# Mutations in a minibinder against HlyU

The binder covered a two-part surface on the bacterial transcriptional activator HlyU. One part was helical, with nonpolar side chains beside a lysine and two glutamines. The other consisted of strands and loops, where an isoleucine and an alanine lay among charged and polar residues.

Target sequence: MSFLSKLFGGGGGDGPKKGKSADPVEHSGFRIYAEPISESGGHRIAARIEKDIDGETKTHQMIRADVTSNRDEAVETSVHKAKMLIDQQGETIF

Starting binder, 88 residues: QSIRERVEELFRRYGGEEYEELNLTVLLEDEGSLEVVARYRGRVVGILEASKQEVYWYDPEEKEFRRIEELEDLFKSPEEFLRRLEEQ

This is the structural model for those sequences.
Amino acid sequence: MSFLSKLFGGGGGDGPKKGKSADPVEHSGFRIYAEPISESGGHRIAARIEKDIDGETKTHQMIRADVTSNRDEAVETSVHKAKMLIDQQGETIF
Amino acid sequence: QSIRERVEELFRRYGGEEYEELNLTVLLEDEGSLEVVARYRGRVVGILEASKQEVYWYDPEEKEFRRIEELEDLFKSPEEFLRRLEEQ
């Protein structure tokens, strides 16, 4: 079985986590959904970043190397890092 | 060989021959540290944490990132890494 089949889960379905999104944090016209990933080592810093451009919702999945043991801290850090990415790169993240 | 080429070669080694279309994103942090995130078709598959000189790879069977390498001999600081990366 190739790496690609394992990566896409053989069905192209949901990612490792699926659930209700919390209310987004708005920043410079972008929407930030903090979505830390539960792993064996804690909560990996991650966020889904969206913006509506020309009637289409563009999405960027941000996943970082940082892992924290406190989920609330992971949420706060995920928002912070997403804001920095937006400030540095703007719509070129899409 | 540039540092970008060396980093891409590292990620391709773990992804195999199918990883010819990697996209690298450089993310700067508050403290001047940086990460290089490798994407394949929009999905994150690898992360290099330059401040710690560590490389993480997505394990599709365990569905989590795991540390696979430390790069202590490639550069001495995040600033040097970024400079060499941009010299392409």

The target's helical part included K81, M84, L85, Q88 and Q89, while its strands and loops presented E39, S40, R44 and the stretch from H60 to D66. The binder faced them with five strands. Every structure and outcome here was computed, and none was measured. Each candidate was made by mutating the best design so far and was then compared with it.

## Candidate 1: W to D at position 57

Changing W to D at position 57 lowered predicted affinity. This tryptophan in the binder's fourth strand had no lasting contact with the target, yet the aspartate version could not be placed reliably. A small, charged residue may have supported the binder's own sheet less well than an aromatic ring.

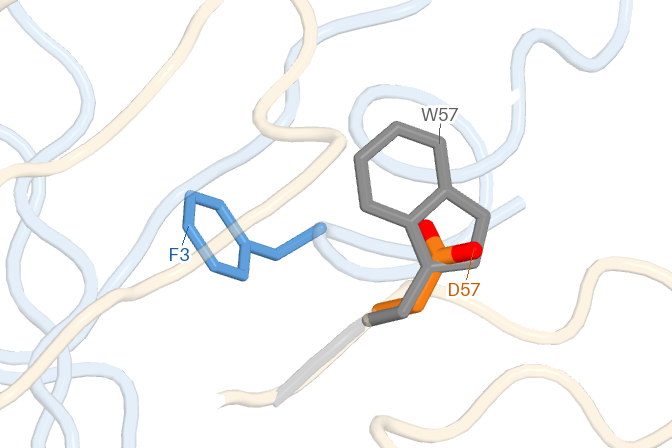
W to D at position 57 with target F3, showing the old side chain in gray, the new one in orange and the target in blue. In every panel, a dashed line is a polar contact in that particular model; a bond that most other predictions lack is treated as absent in the text.

## Candidate 2: E to D at position 29, V to T at position 37

With E to D at position 29 and V to T at position 37, predicted affinity rose sharply, and both mutations were carried forward. In the first strand, binder E29 had formed salt bridges with target R64 and K81, whereas the shorter aspartate kept only the one to K81. In the second strand, the valine had grazed target I63, and the threonine grazed R64 as well.

The binder shifted, bringing its T25 against target H60 and its L27 against target M84. That added packing may explain the gain, though neither mutation can be credited alone.

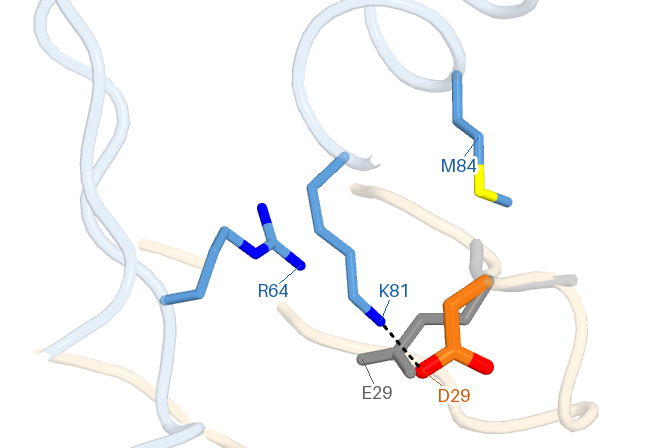
E to D at position 29, with target R64, K81 and M84.

## Candidate 3: L to E at position 28, E to N at position 35

The pairing of L to E at position 28 and E to N at position 35 was predicted to be harmful. Binder position 28 kept its backbone hydrogen bond to target Q88. In the second strand, the neutral asparagine bonded to the backbone of target I63, but gave up the glutamate's salt bridge to R64 and hydrogen bond to the A65 backbone. Binder I47 also left those two residues, and these losses probably outweighed the contacts gained elsewhere.

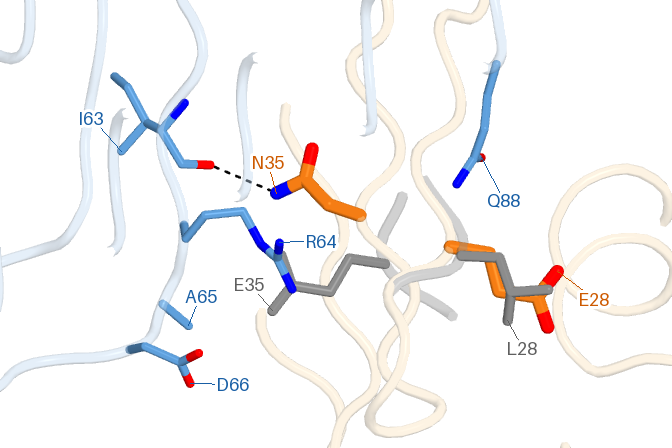
L to E at position 28 and E to N at position 35, with target I63 to D66 and Q88.

## Candidate 4: L to E at position 27, E to T at position 64

Predicted affinity fell with L to E at position 27 and E to T at position 64. The first-strand leucine had nestled among target R64, K81, M84 and L85, of which the glutamate retained only L85. Arginine and lysine have long hydrocarbon stems, so this patch may suit a nonpolar side chain despite its charges. In the fifth strand, the threonine lost the hydrogen bonds to target S40, so either mutation could have been responsible.

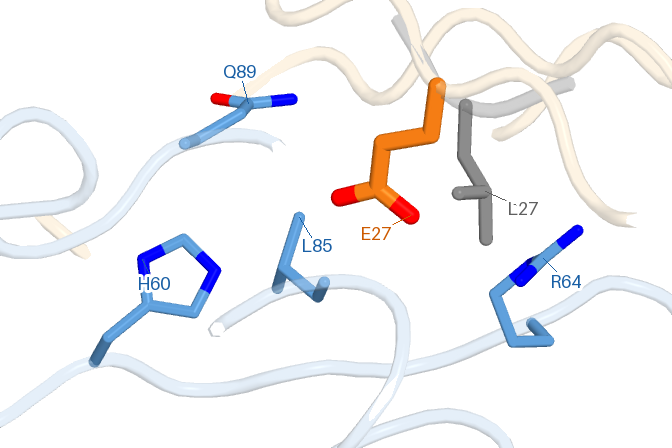
L to E at position 27, with the old binder laid onto the new pose beside target H60, R64, L85 and Q89.

## Candidate 5: I to D at position 47

Mutating I to D at position 47 greatly decreased predicted affinity. From the third strand, the isoleucine had rested on target I63, R64 and A65, and without it no dependable bound arrangement emerged. Aspartate offers little nonpolar surface and is costly to remove from water, which probably made it a poor partner for this patch.

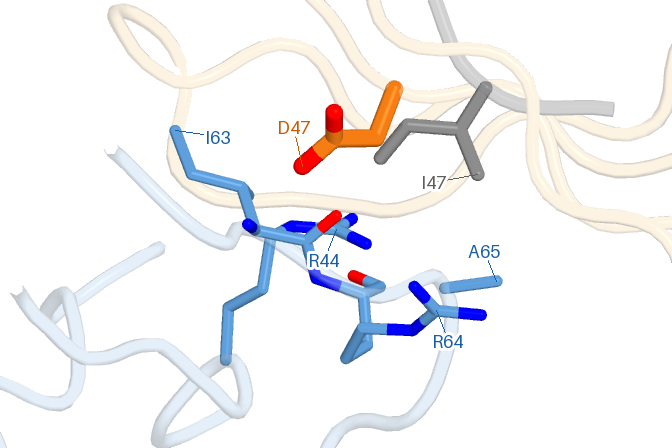
I to D at position 47, laid onto the earlier pose with target R44, I63, R64 and A65.

## Candidate 6: V to H at position 26, D to Y at position 29

Together, V to H at position 26 and D to Y at position 29 were expected to hurt. The histidine preserved a backbone hydrogen bond to target Q89. The tyrosine lay against target R64, K81 and M84 but could not form the aspartate's salt bridge, and binder T25, L27 and E35 each lost some packing. The ring's extra surface apparently did not compensate.

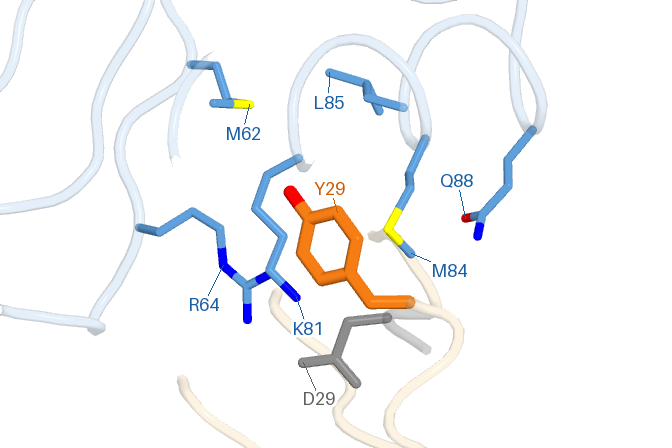
D to Y at position 29, with target residues including R64, K81 and M84.

## Candidate 7: F to L at position 65

Predicted affinity was lower after F to L at position 65. The fifth-strand phenylalanine had leaned on target R44 and I63 while its backbone bonded to E39. Leucine kept R44 and reached A65, but lost I63 and the backbone bond. A broad, flat ring seemed to span this site better than a branched chain.

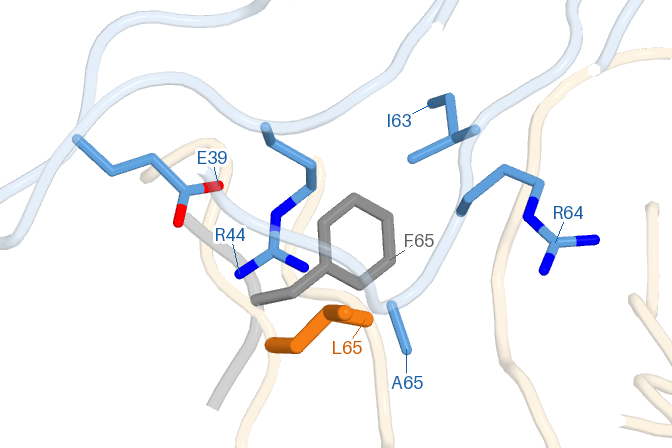
F to L at position 65, with target E39, R44 and I63 to A65.

## Candidate 8: E to P at position 64

The mutation E to P at position 64 made predicted affinity fall steeply. The glutamate had hydrogen-bonded to target S40 and lain against target E39, despite their shared charge. Proline held no persistent contact, and neighbouring binder F65 lost its backbone bond to E39. Because proline restricts the backbone and lacks an amide hydrogen, it may have distorted the strand.

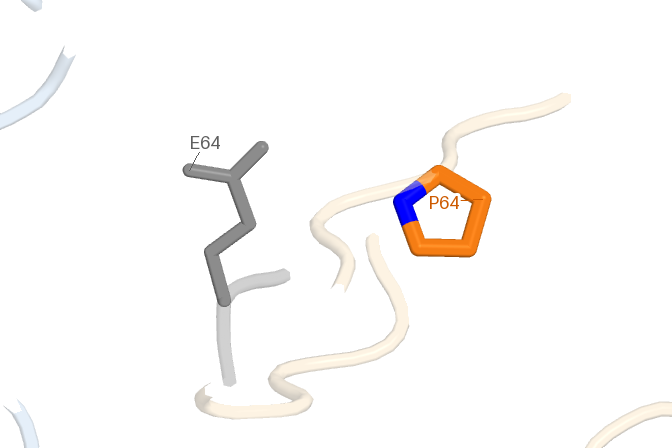
E to P at position 64, with the old binder laid onto the new pose.

## Candidate 9: L to P at position 28, E to S at position 64

Combining L to P at position 28 with E to S at position 64 decreased predicted affinity. The proline still touched target Q88, but the backbone hydrogen bond was gone. Serine, like threonine earlier, made no bond to target S40, perhaps for lack of reach. The shifted binder picked up contacts with target L4, L7 and F8, which apparently did not cover the losses.

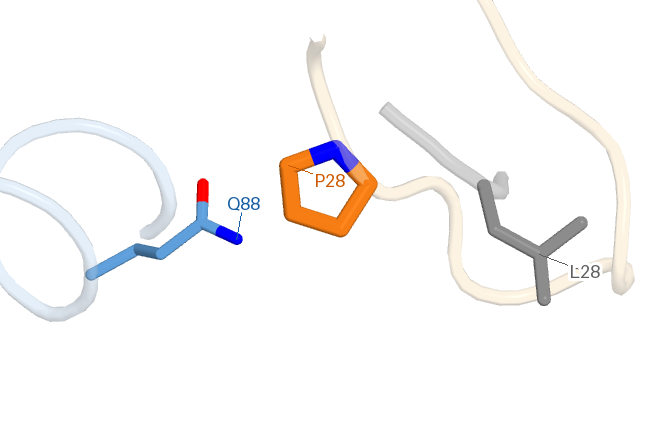
L to P at position 28 beside target Q88, with the old binder laid onto the new pose.

## Candidate 10: W to Y at position 57

Changing W to Y at position 57 increased predicted affinity, making this the best design so far. The binder moved on the target, but neither ring made a sustained contact, so the contacts do not explain the gain. Taken with the aspartate result, it suggests that an aromatic residue here helped shape the binder itself.

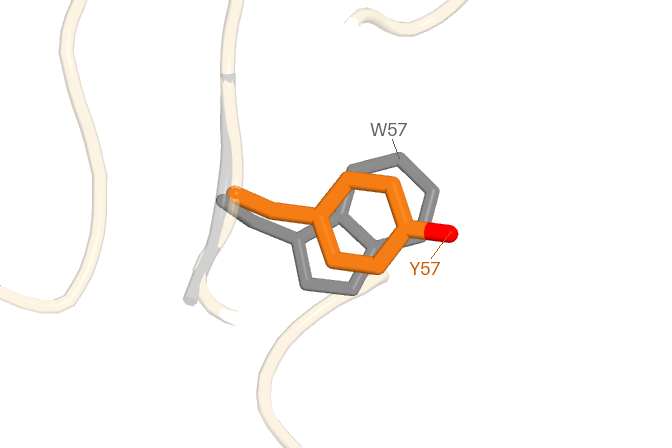
W to Y at position 57, with the old binder laid onto the new pose.

## Candidate 11: T to S at position 37, L to I at position 48

Predicted affinity was higher with T to S at position 37 and L to I at position 48, and both were kept. Serine only brushed target I63, as threonine had, and position 48 in the third strand had no regular target partner before or after. Binder R39 even lost a hydrogen bond to target H60. The contacts leave this improvement unexplained.

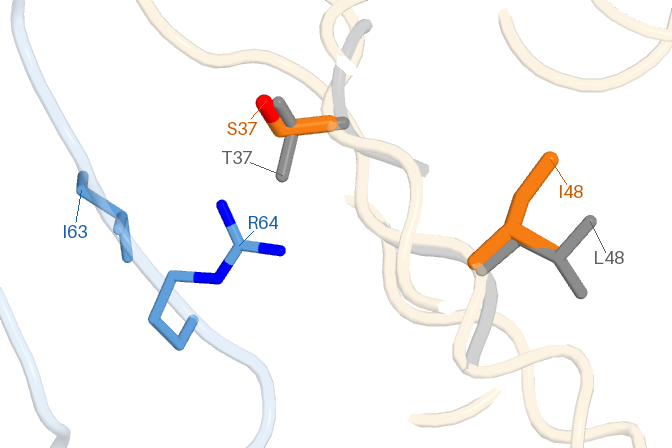
T to S at position 37 and L to I at position 48, with target I63 and R64.

## Candidate 12: D to T at position 29, V to L at position 36

The mutations D to T at position 29 and V to L at position 36 were predicted to be very harmful. The aspartate had paired with target K81 and pressed against M84, whereas threonine only skimmed both. The new second-strand leucine made glancing contact with target R64, and binder T25 parted from target H60 and L85. Losing the aspartate's charge plausibly contributed, even though binder E35 gained a salt bridge to K81.

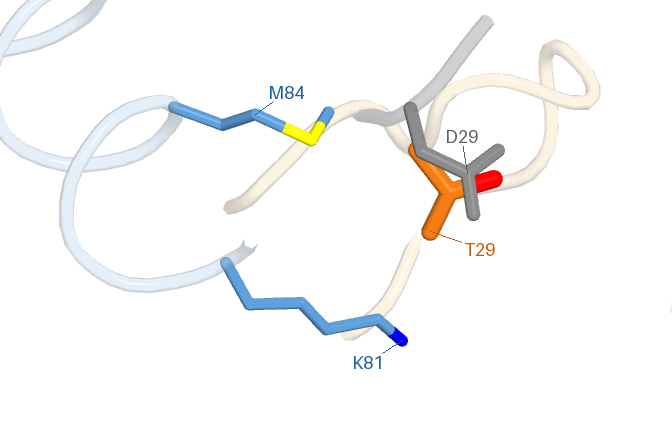
D to T at position 29, with target K81 and M84.

## Candidate 13: V to E at position 36, V to F at position 44

A large fall in predicted affinity followed V to E at position 36 and V to F at position 44. Binder V44, in the third strand, had fitted against target Q61 and I63 with a backbone bond to Q61, while V36 had no stable target contact. The candidate could not be positioned with confidence. The ring may have crowded the interface, or the new charge may have unsettled the binder's fold.

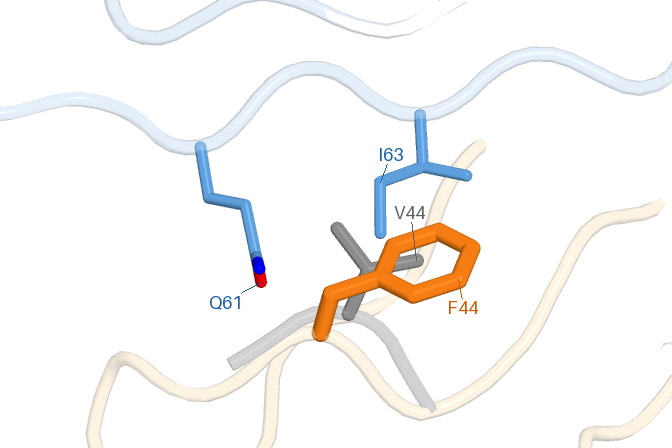
V to F at position 44, laid onto the earlier pose with target Q61 and I63.

## Candidate 14: E to F at position 35

On its own, E to F at position 35 was expected to hurt badly. The glutamate had held target R64 through a salt bridge and a backbone hydrogen bond, and had also bonded to the backbone of A65. Phenylalanine merely lay against R64. The polar network therefore seemed worth much more than any relief from repulsion by nearby target D66.

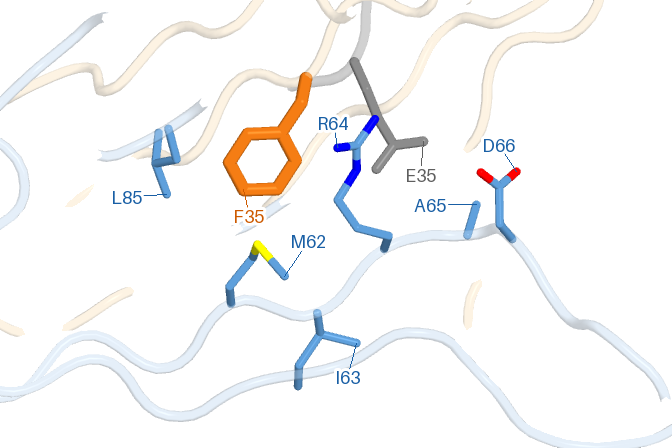
E to F at position 35, with target M62 to D66 and L85.

## Candidate 15: V to L at position 44, I to V at position 47

Predicted affinity was far lower with V to L at position 44 and I to V at position 47. The leucine still met target Q61 but lost the backbone bond and the contact with I63. The shorter valine reached target I63 but no longer R64 or A65. Both mutations preserved nonpolar character, which suggests that size and branching also mattered along this strand.

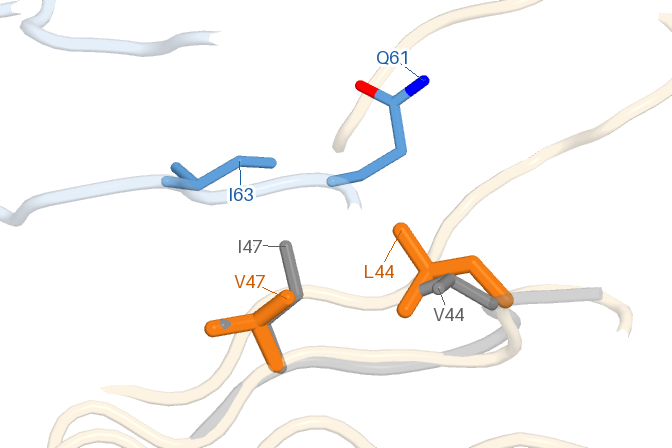
V to L at position 44 and I to V at position 47 beside target Q61 and I63, with the old binder laid onto the new pose.

## Candidate 16: D to I at position 29, V to L at position 36

With D to I at position 29 and V to L at position 36, predicted affinity decreased sharply. Isoleucine exchanged the salt bridge to target K81 and contact with M84 for contact with R64 and a backbone bond to Q88. The leucine did not engage the target steadily. The missing charge was again a plausible cause, but candidate 12 shared this leucine, so it could have contributed to both falls.

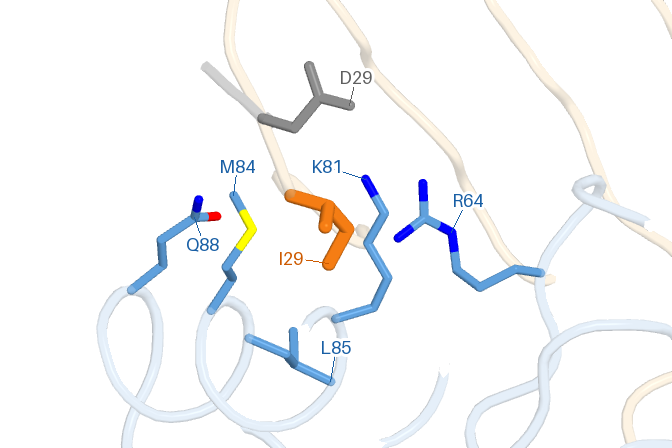
D to I at position 29, with target R64, K81, M84, L85 and Q88.

## Candidate 17: L to I at position 28, G to K at position 42

Making L to I at position 28 and G to K at position 42 left predicted affinity about the same, and neither was carried forward. Isoleucine kept the bond to target Q88, consistent with an interaction made by the backbone. The lysine, in a binder loop, had only the faint contact with target Q61 that glycine had.

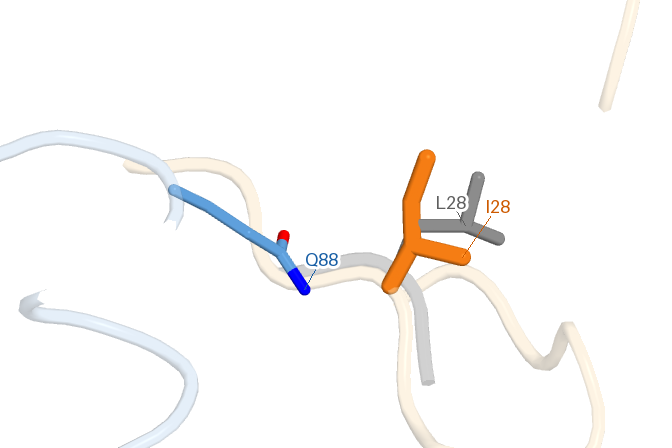
L to I at position 28, with target Q88.

## Candidate 18: T to F at position 25, V to L at position 44

Predicted affinity fell a long way with T to F at position 25 and V to L at position 44. The first-strand threonine had sat against target H60 and L85, whereas the ring met I93 instead. The leucine kept target I63 but lost Q61, including the backbone bond. Binder E64 and F65 also lost bonds to target S40 and E39, suggesting that added bulk disturbed the fit across the sheet.

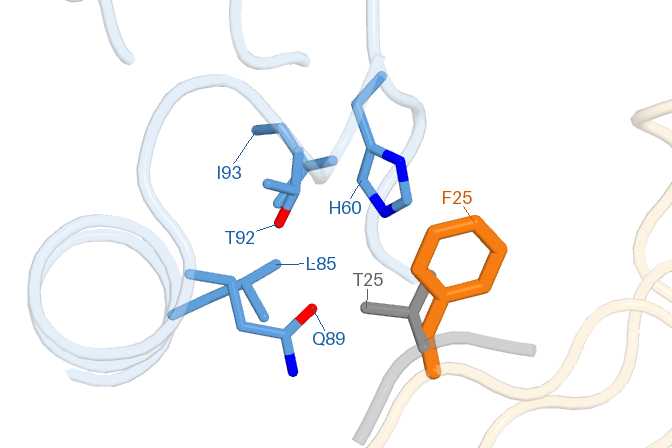
T to F at position 25, with target H60, L85, Q89, T92 and I93.

## The best design and what the target favors

Candidate 11 was the best overall, with a confidently modelled interface and far higher predicted affinity than the start. It carried E to D at position 29, V to S at position 37, L to I at position 48 and W to Y at position 57.

Final binder: QSIRERVEELFRRYGGEEYEELNLTVLLDDEGSLEVSARYRGRVVGIIEASKQEVYYYDPEEKEFRRIEELEDLFKSPEEFLRRLEEQ

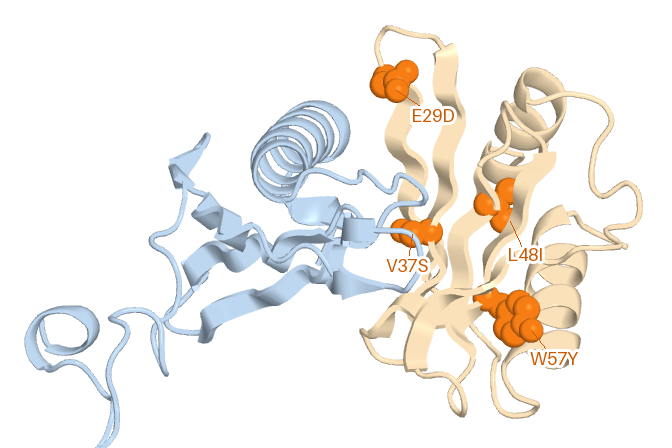
The final complex, with the target in pale blue, the binder in pale orange and side chains that differ from the start as orange spheres.

The predictions favored a binder with closely fitted nonpolar side chains: L27 against target M84 and L85, V44 against Q61 and I63, I47 across I63 to A65, and the F65 ring against R44 and I63. Around these they favored acidic binder residues, with D29 facing target K81, E35 holding R64 and A65, and E64 bonding to S40. Single mutations supported the preferences at positions 35, 47, 64 and 65, while the rest were inferred from pairs. Binder positions 26 and 28 added backbone bonds to target Q89 and Q88, and tyrosine was the preferred residue tried at position 57.

The predictions argued against putting acidic residues at binder positions 27, 47 or 57, removing them from 29, 35 or 64, and placing proline in the contacting strands. Larger side chains at 25 and 44 also appeared best avoided, although they were only tried alongside another mutation.